Engineer: The target is the Lmo0378 protein from Bacillota. Its site spans strands and loops that mix acidic and hydrophobic side chains.

Target sequence: MRKLDFSYNNANYNAEFLMKILTTLKDITKVEQFTIEIIDAVPNDQEQFKEEKGLFSKEVFDFNNLVKESHGIKIDFKEITNILKQCRTVWELSMLVVTSENELNDSGKVLCEVELIEGDLFAILYSEDFNIDLFLEKFSTDEITIEG

Starting 74-residue minibinder: SDDRKLPREERQAIRDARREARRGSRGPEGKFSRLEHELRKLDGDKGIDVAAVNAYLAQKPTIEEFQAFIDDLQ

Backbone model:
Amino acid sequence: MRKLDFSYNNANYNAEFLMKILTTLKDITKVEQFTIEIIDAVPNDQEQFKEEKGLFSKEVFDFNNLVKESHGIKIDFKEITNILKQCRTVWELSMLVVTSENELNDSGKVLCEVELIEGDLFAILYSEDFNIDLFLEKFSTDEITIEG
Amino acid sequence: SDDRKLPREERQAIRDARREARRGSRGPEGKFSRLEHELRKLDGDKGIDVAAVNAYLAQKPTIEEFQAFIDDLQ
Repeated sequence: MRKLDFSYNNANYNAEFLMKILTTLKDITKVEQFTIEIIDAVPNDQEQFKEEKGLFSKEVFDFNNLVKESHGIKIDFKEITNILKQCRTVWELSMLVVTSENELNDSGKVLCEVELIEGDLFAILYSEDFNIDLFLEKFSTDEITIEG
Repeated sequence: SDDRKLPREERQAIRDARREARRGSRGPEGKFSRLEHELRKLDGDKGIDVAAVNAYLAQKPTIEEFQAFIDDLQ
């Protein structure tokens, strides 16, 4: 696999950017079910620590725990998008886009993998069957800084 | 990249090392933001005394003091 490393400009508010990544991956690969191995997501309510009131989405924390307790899950694009709409940011992510051709065998071909650490360090690991140039066309230099 | 070909345990160690390096390279604002994130997780997990936390943060703790405060809440 080849690797594209990049950083996003706002580690604390990346949920909409991450939804754009997932939408782009879905559109390029035509795969609408992803495998999430690791997630550490933060709900979008910031008011709690400043005004004693706020609404946390318990669903976001329950999802983090589900992924951890299950040692990874498969999830539809619609379902993960619903979680991300409730998030301010995602600090950790490890996610695979796998072909449906071999999903029954545990050994489906990995088209690409999204790695995210600390909210802003992204890596796309991609096979020769994944069009990385088409992916990059969706993002501007205002959003991302290409590493290396 | 050869990362995907490695045993799972080695891949996790590489990820852990990158996480630690990024945490160490952050400026003060980024370090505080990470600690605020940890508080949000604790509140979601078991609830916290928001008034006590706000009173503590009003004292403008250092990163080390804030980390210790979070550790005591766990």

Analyst: All structures and outcomes here are computed, not measured, with binding changes reflecting how a prediction model scores each interface.

Engineer: What does R18P+R40P do to the binder?

Analyst: Predicted affinity falls sharply. Binder R18 in helix 1 pairs with target D5, and binder R40 in helix 2 rests against target F56. The mutant has no reliable pose, plausibly because proline disrupts helices.

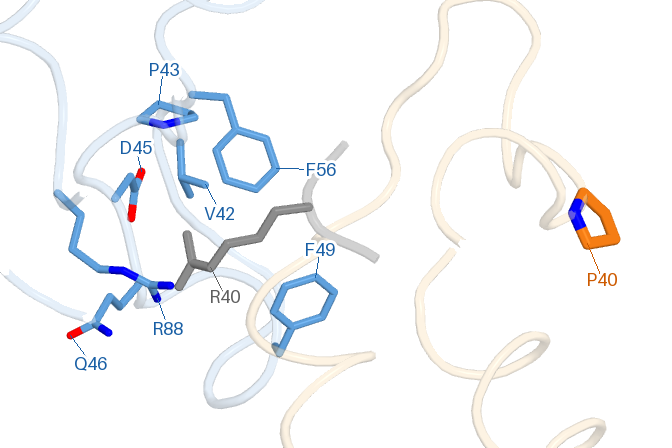
R40P overlaid on the earlier pose near target F56 and R88, with the old side chain gray, the new orange and target residues blue. These views use one predicted model apiece and draw its polar contacts as dashes; the description keeps to bonds found in a majority of the models.

Engineer: And R40N+V50Y?

Analyst: It is predicted to impair binding severely. Asparagine shortens the side chain reaching target F56, while tyrosine enlarges a helix 3 position without steady target contact. The pose is uncertain, and either could be responsible.

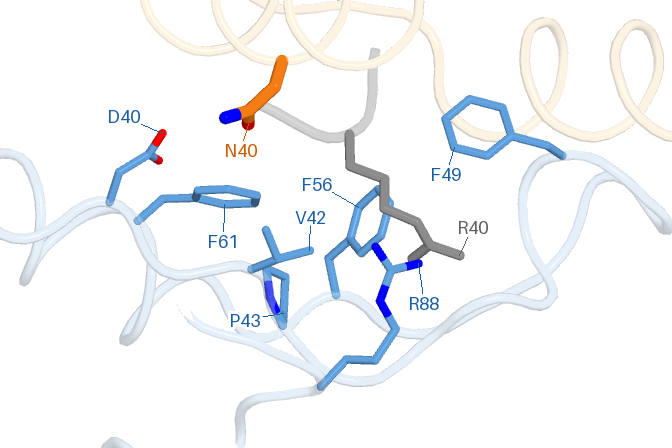
R40N overlaid on the earlier pose near target V42, F56 and R88.

Engineer: What about L39V+V50I?

Analyst: That design is inferior by the score. Neither original residue, in helices 2 and 3, steadily touches the target, and the mutant docks uncertainly, so contacts offer no explanation.

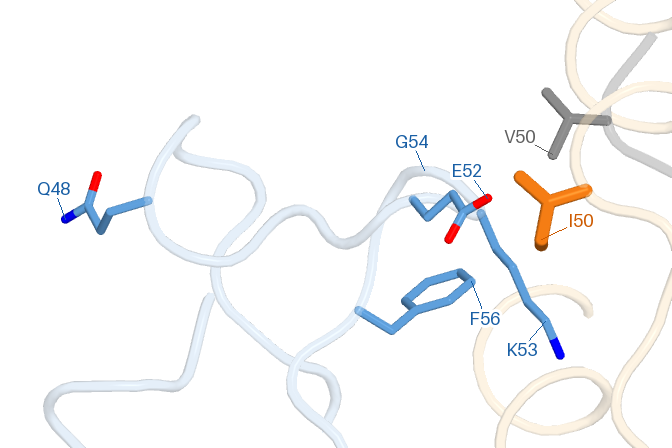
V50I near target K53, G54 and F56.

Engineer: How does R4Y+R18M fare?

Analyst: It is expected to reduce affinity. Neutral replacements cannot keep the salt bridges from binder R4 and R18 to target E113 and D5, which may matter, though no dependable pose emerges.

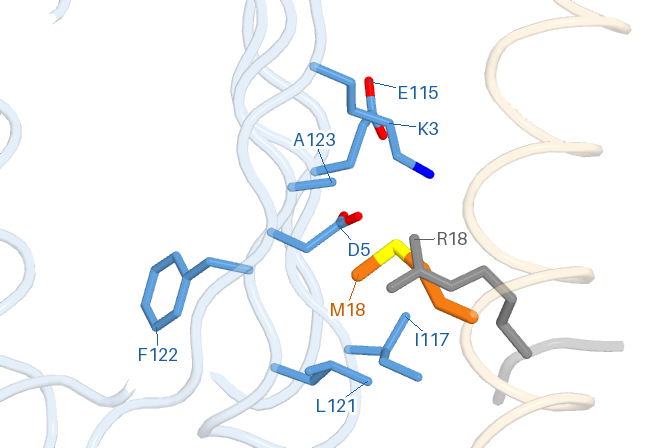
R18M near target K3, D5 and I117.

Engineer: And R4L alone?

Analyst: Predicted affinity rises, making this the working design. This loop position trades target L96 and E113 for V110, L125, Y126 and S127, a largely hydrophobic patch that probably suits leucine. The pose shifts, bringing binder R8 to target H71 and binder R11 to target E37 and L96.

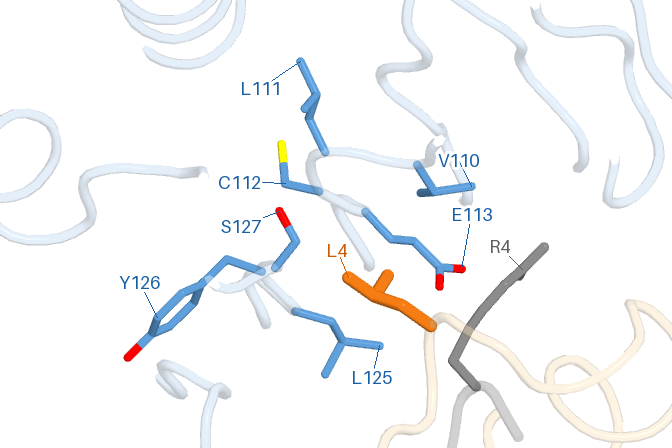
R4L beside target V110, L125 and Y126.

Engineer: What follows from R11Q+R15M in helix 1?

Analyst: The pair is predicted to diminish binding greatly. Glutamine lacks the charge for binder R11's bridge to target E37, and methionine replaces an arginine lying against target I38 and E115. Any new contacts are too uncertain to interpret.

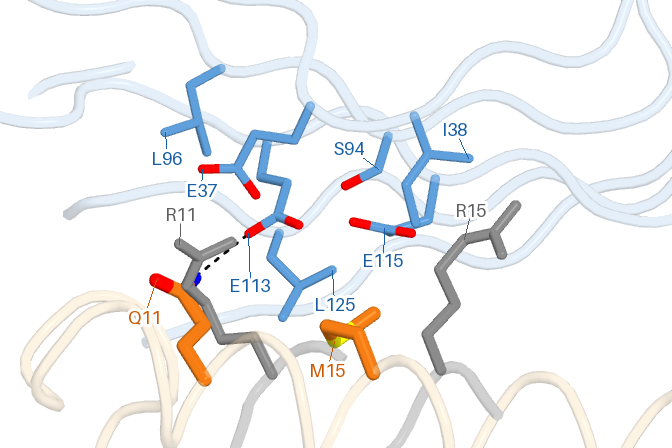
R11Q+R15M near target E37, I38 and E115.

Engineer: Suppose we make L4M.

Analyst: Predicted affinity falls. Methionine keeps target V110 and L125 but exchanges Y126 and S127 for M1 and E113. Branched leucine seems to fit this patch better than a flexible, unbranched chain.

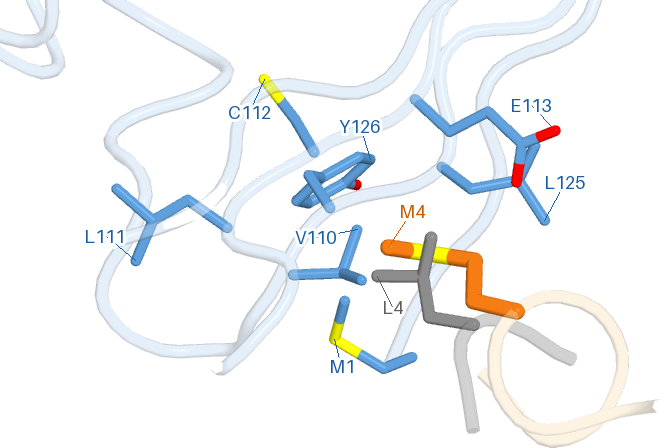
L4M among target M1, V110, E113 and L125.

Engineer: What about R8Q+E36W?

Analyst: It is far inferior by the score. Binder R8 in helix 1 bonds to target E37 and H71, and binder E36 in helix 2 to target N12. Neither replacement holds a steady contact, and binder L4 loses much of its packing.

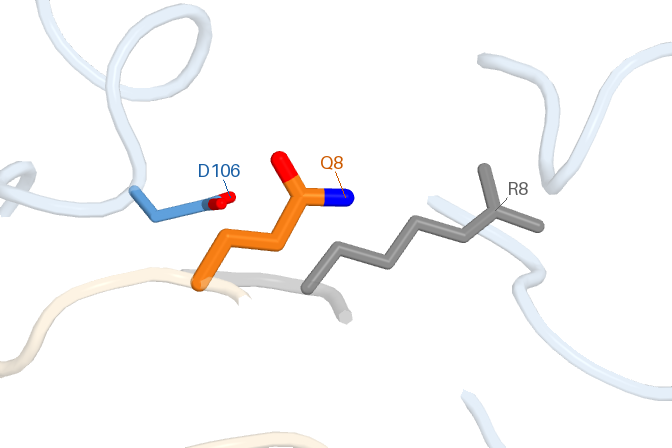
R8Q with target D106, the old binder overlaid on the new pose.

Engineer: And R22Y+S33R, in helices 1 and 2?

Analyst: Together they are predicted to improve binding, and both carry forward. Tyrosine retains target I117 and L121, adds E118 and hydrogen-bonds to D120. Arginine stays against target W91 and reaches the E118 backbone. Either the ring's broad face or arginine's reach could contribute.

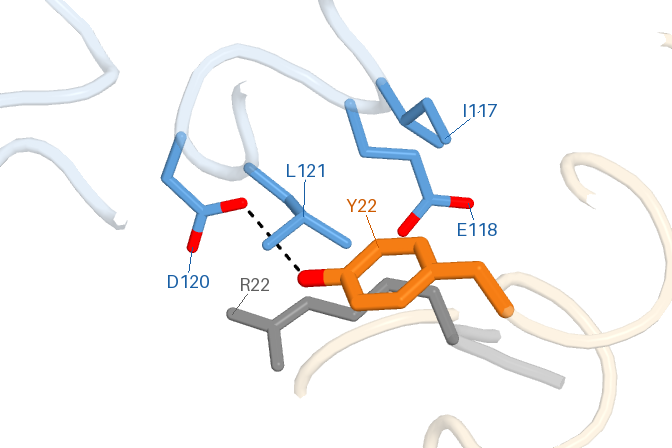
R22Y beside target I117, E118, D120 and L121.

Engineer: How does R8N+R11Y compare?

Analyst: It is expected to reduce affinity. Both salt bridges to target E37 disappear. Asparagine finds no lasting partner, and tyrosine's hydrogen bond to target E113 apparently cannot compensate.

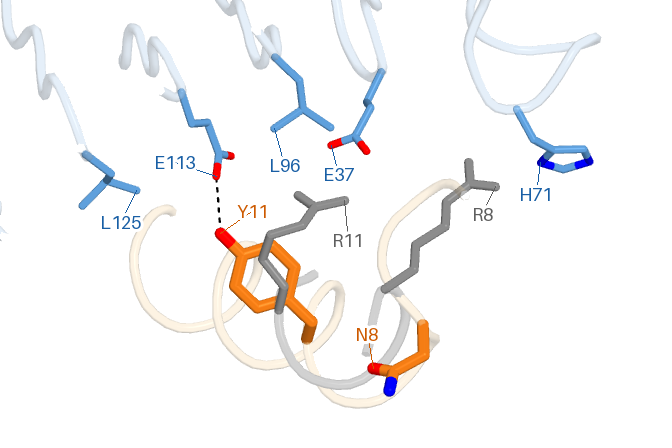
R8N+R11Y near target E37, H71 and E113.

Engineer: What happens with R18L+E36V?

Analyst: Predicted affinity falls steeply, leaving no trustworthy pose. Leucine removes a positive charge near target K3, but valine gives up a salt bridge to target R88 and suits helices poorly, which may outweigh any relief.

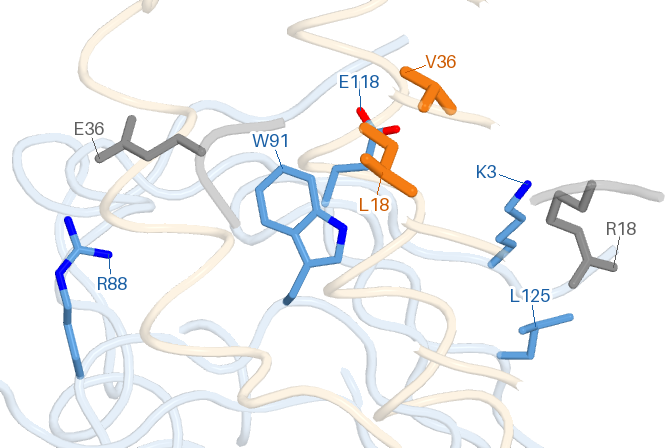
R18L+E36V overlaid on the earlier pose near target K3 and R88.

Engineer: And D3E+R33H?

Analyst: This is predicted to impair binding. In the binder's opening loop, glutamate sits more firmly against target L125 but approaches like-charged E113. Histidine keeps target W91 but loses the E118 backbone bond. Either change could cost.

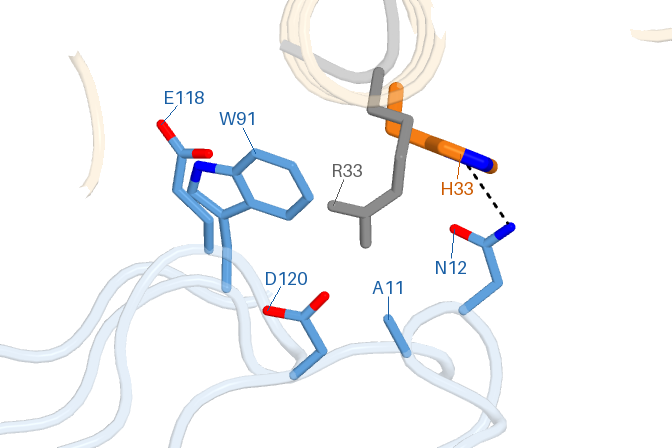
R33H near target N12, W91 and E118.

Engineer: What about R26H, in the loop after helix 1?

Analyst: It is inferior by the score. Salt bridges to target E118 and D120 give way to a hydrogen bond with E118, suggesting these acids prefer a long, positive partner.

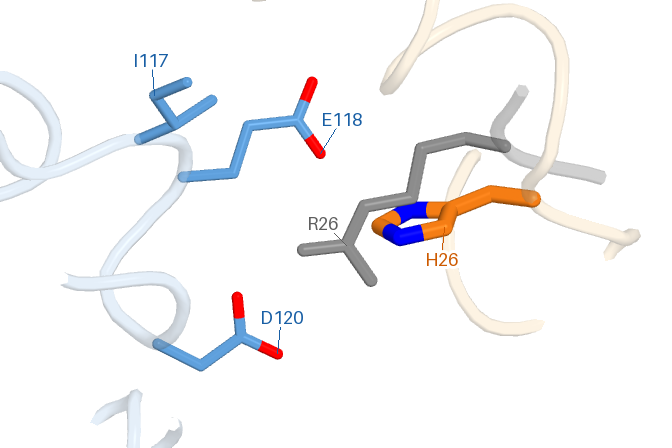
R26H beside target E118 and D120.

Engineer: How does R15H+D49T do?

Analyst: It is predicted to boost binding and becomes the working design. Histidine leaves target E37, I38 and S94, stays against E115, and gains I117 and a hydrogen bond to E92. Threonine brings a previously unengaged loop position against target G54. Binder R19 loses several polar contacts, and neither mutation can be credited alone.

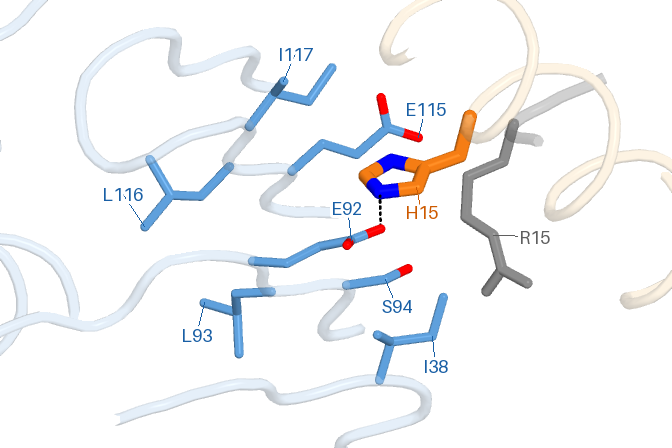
R15H among target E92, E115 and I117.

Engineer: And D43A+G47M?

Analyst: The pair is expected to enhance affinity, so both join the working design. Alanine in helix 2 keeps target F56 while releasing F61, and methionine extends from a loop to target L55. Less charge and more nonpolar surface plausibly suit this hydrophobic stretch.

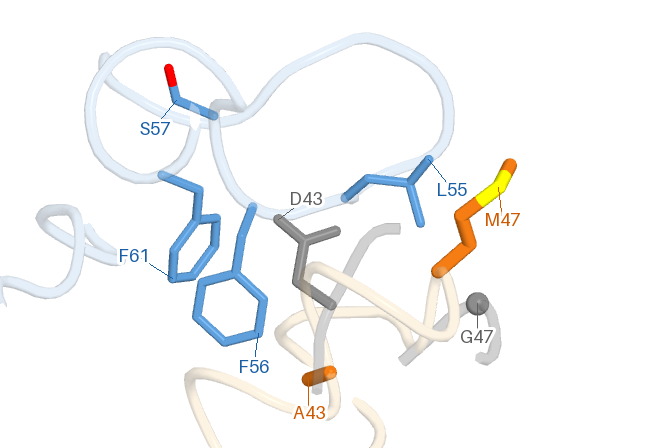
D43A+G47M beside target L55, F56 and F61.

Engineer: What does Y22R+K46L give?

Analyst: Predicted affinity falls. Arginine keeps tyrosine's neighbors and forms a salt bridge to target D120, while binder position 46 in helix 2 has no steady contact either way. The ring may fit better, but the contacts do not settle it.

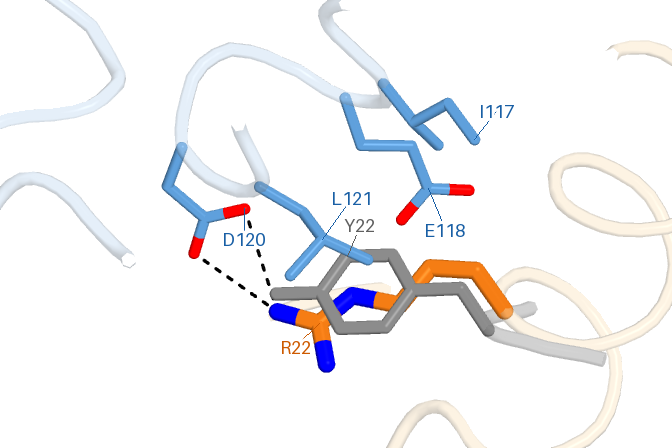
Y22R near target I117, D120 and L121.

Engineer: How about S1D+R8H?

Analyst: It is predicted to diminish binding. Binder S1 touches target R2 and bonds to the Y126 backbone, whereas aspartate only grazes target M1. Histidine retains target E37 but loses H71, perhaps for lack of reach.

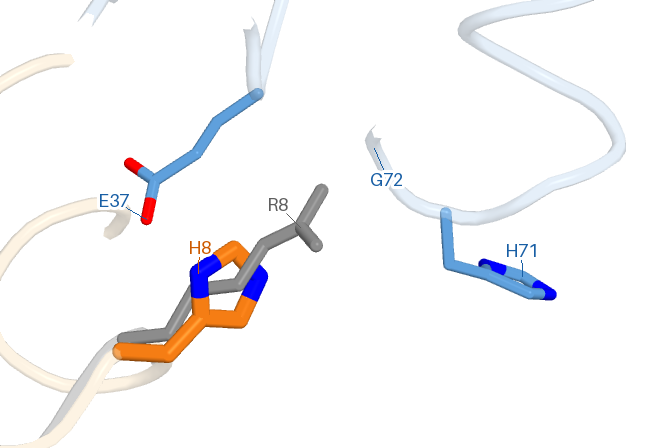
R8H near target E37, H71 and G72.

Engineer: And L4K+R40L?

Analyst: That design is inferior by the score. Lysine abandons the patch around target V110 and L125, which probably disfavors its charge. The new leucine touches target V42 and F56 but forfeits arginine's salt bridge to target D45.

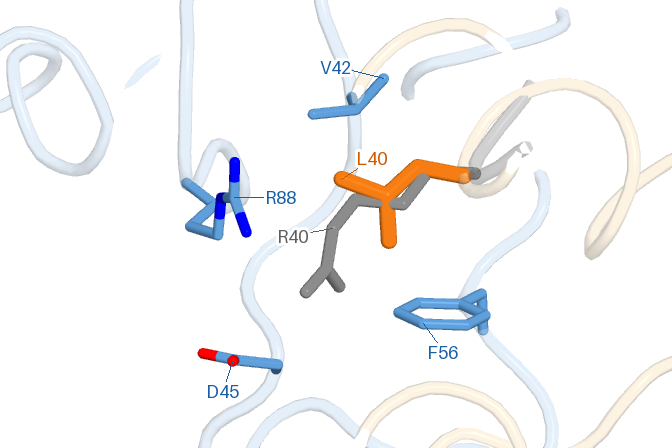
R40L among target V42, D45, F56 and R88.

Engineer: Which design is best overall?

Analyst: The one carrying R4L+R15H+R22Y+S33R+D43A+G47M+D49T, which is far superior to the start by the score and has a confidently predicted interface.

Its sequence: SDDLKLPREERQAIHDARREAYRGSRGPEGKFRRLEHELRKLAGDKMITVAAVNAYLAQKPTIEEFQAFIDDLQ

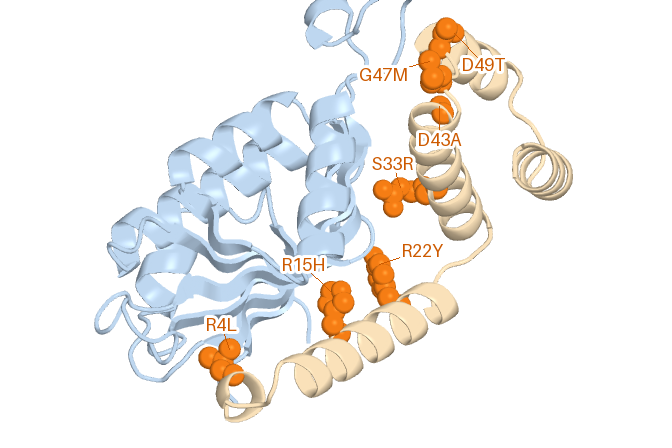
The final complex, with the target pale blue, the binder pale orange and side chains that differ from the start as orange spheres.

Engineer: So what does this target want from a binder?

Analyst: The predictions favor hydrophobic packing flanked by long, positive side chains. Single mutations give the clearest evidence: leucine at binder position 4 against target V110, L125 and Y126, and arginine at binder position 26 facing target D120.

Paired mutations suggest keeping binder R8 and R11 near target E37, binder H15 and Y22 around target I117, and binder R33 against target W91. They also support binder E36 and R40 opposite target R88 and D45, and uncharged binder A43, M47 and T49 along target G54 to F56.

The predictions disfavor designs that put proline in the helices, shorten the arginines facing target E37, or replace leucine at binder position 4 with a charged residue. Even conservative changes deserve caution, as L4M and L39V+V50I both lower predicted affinity.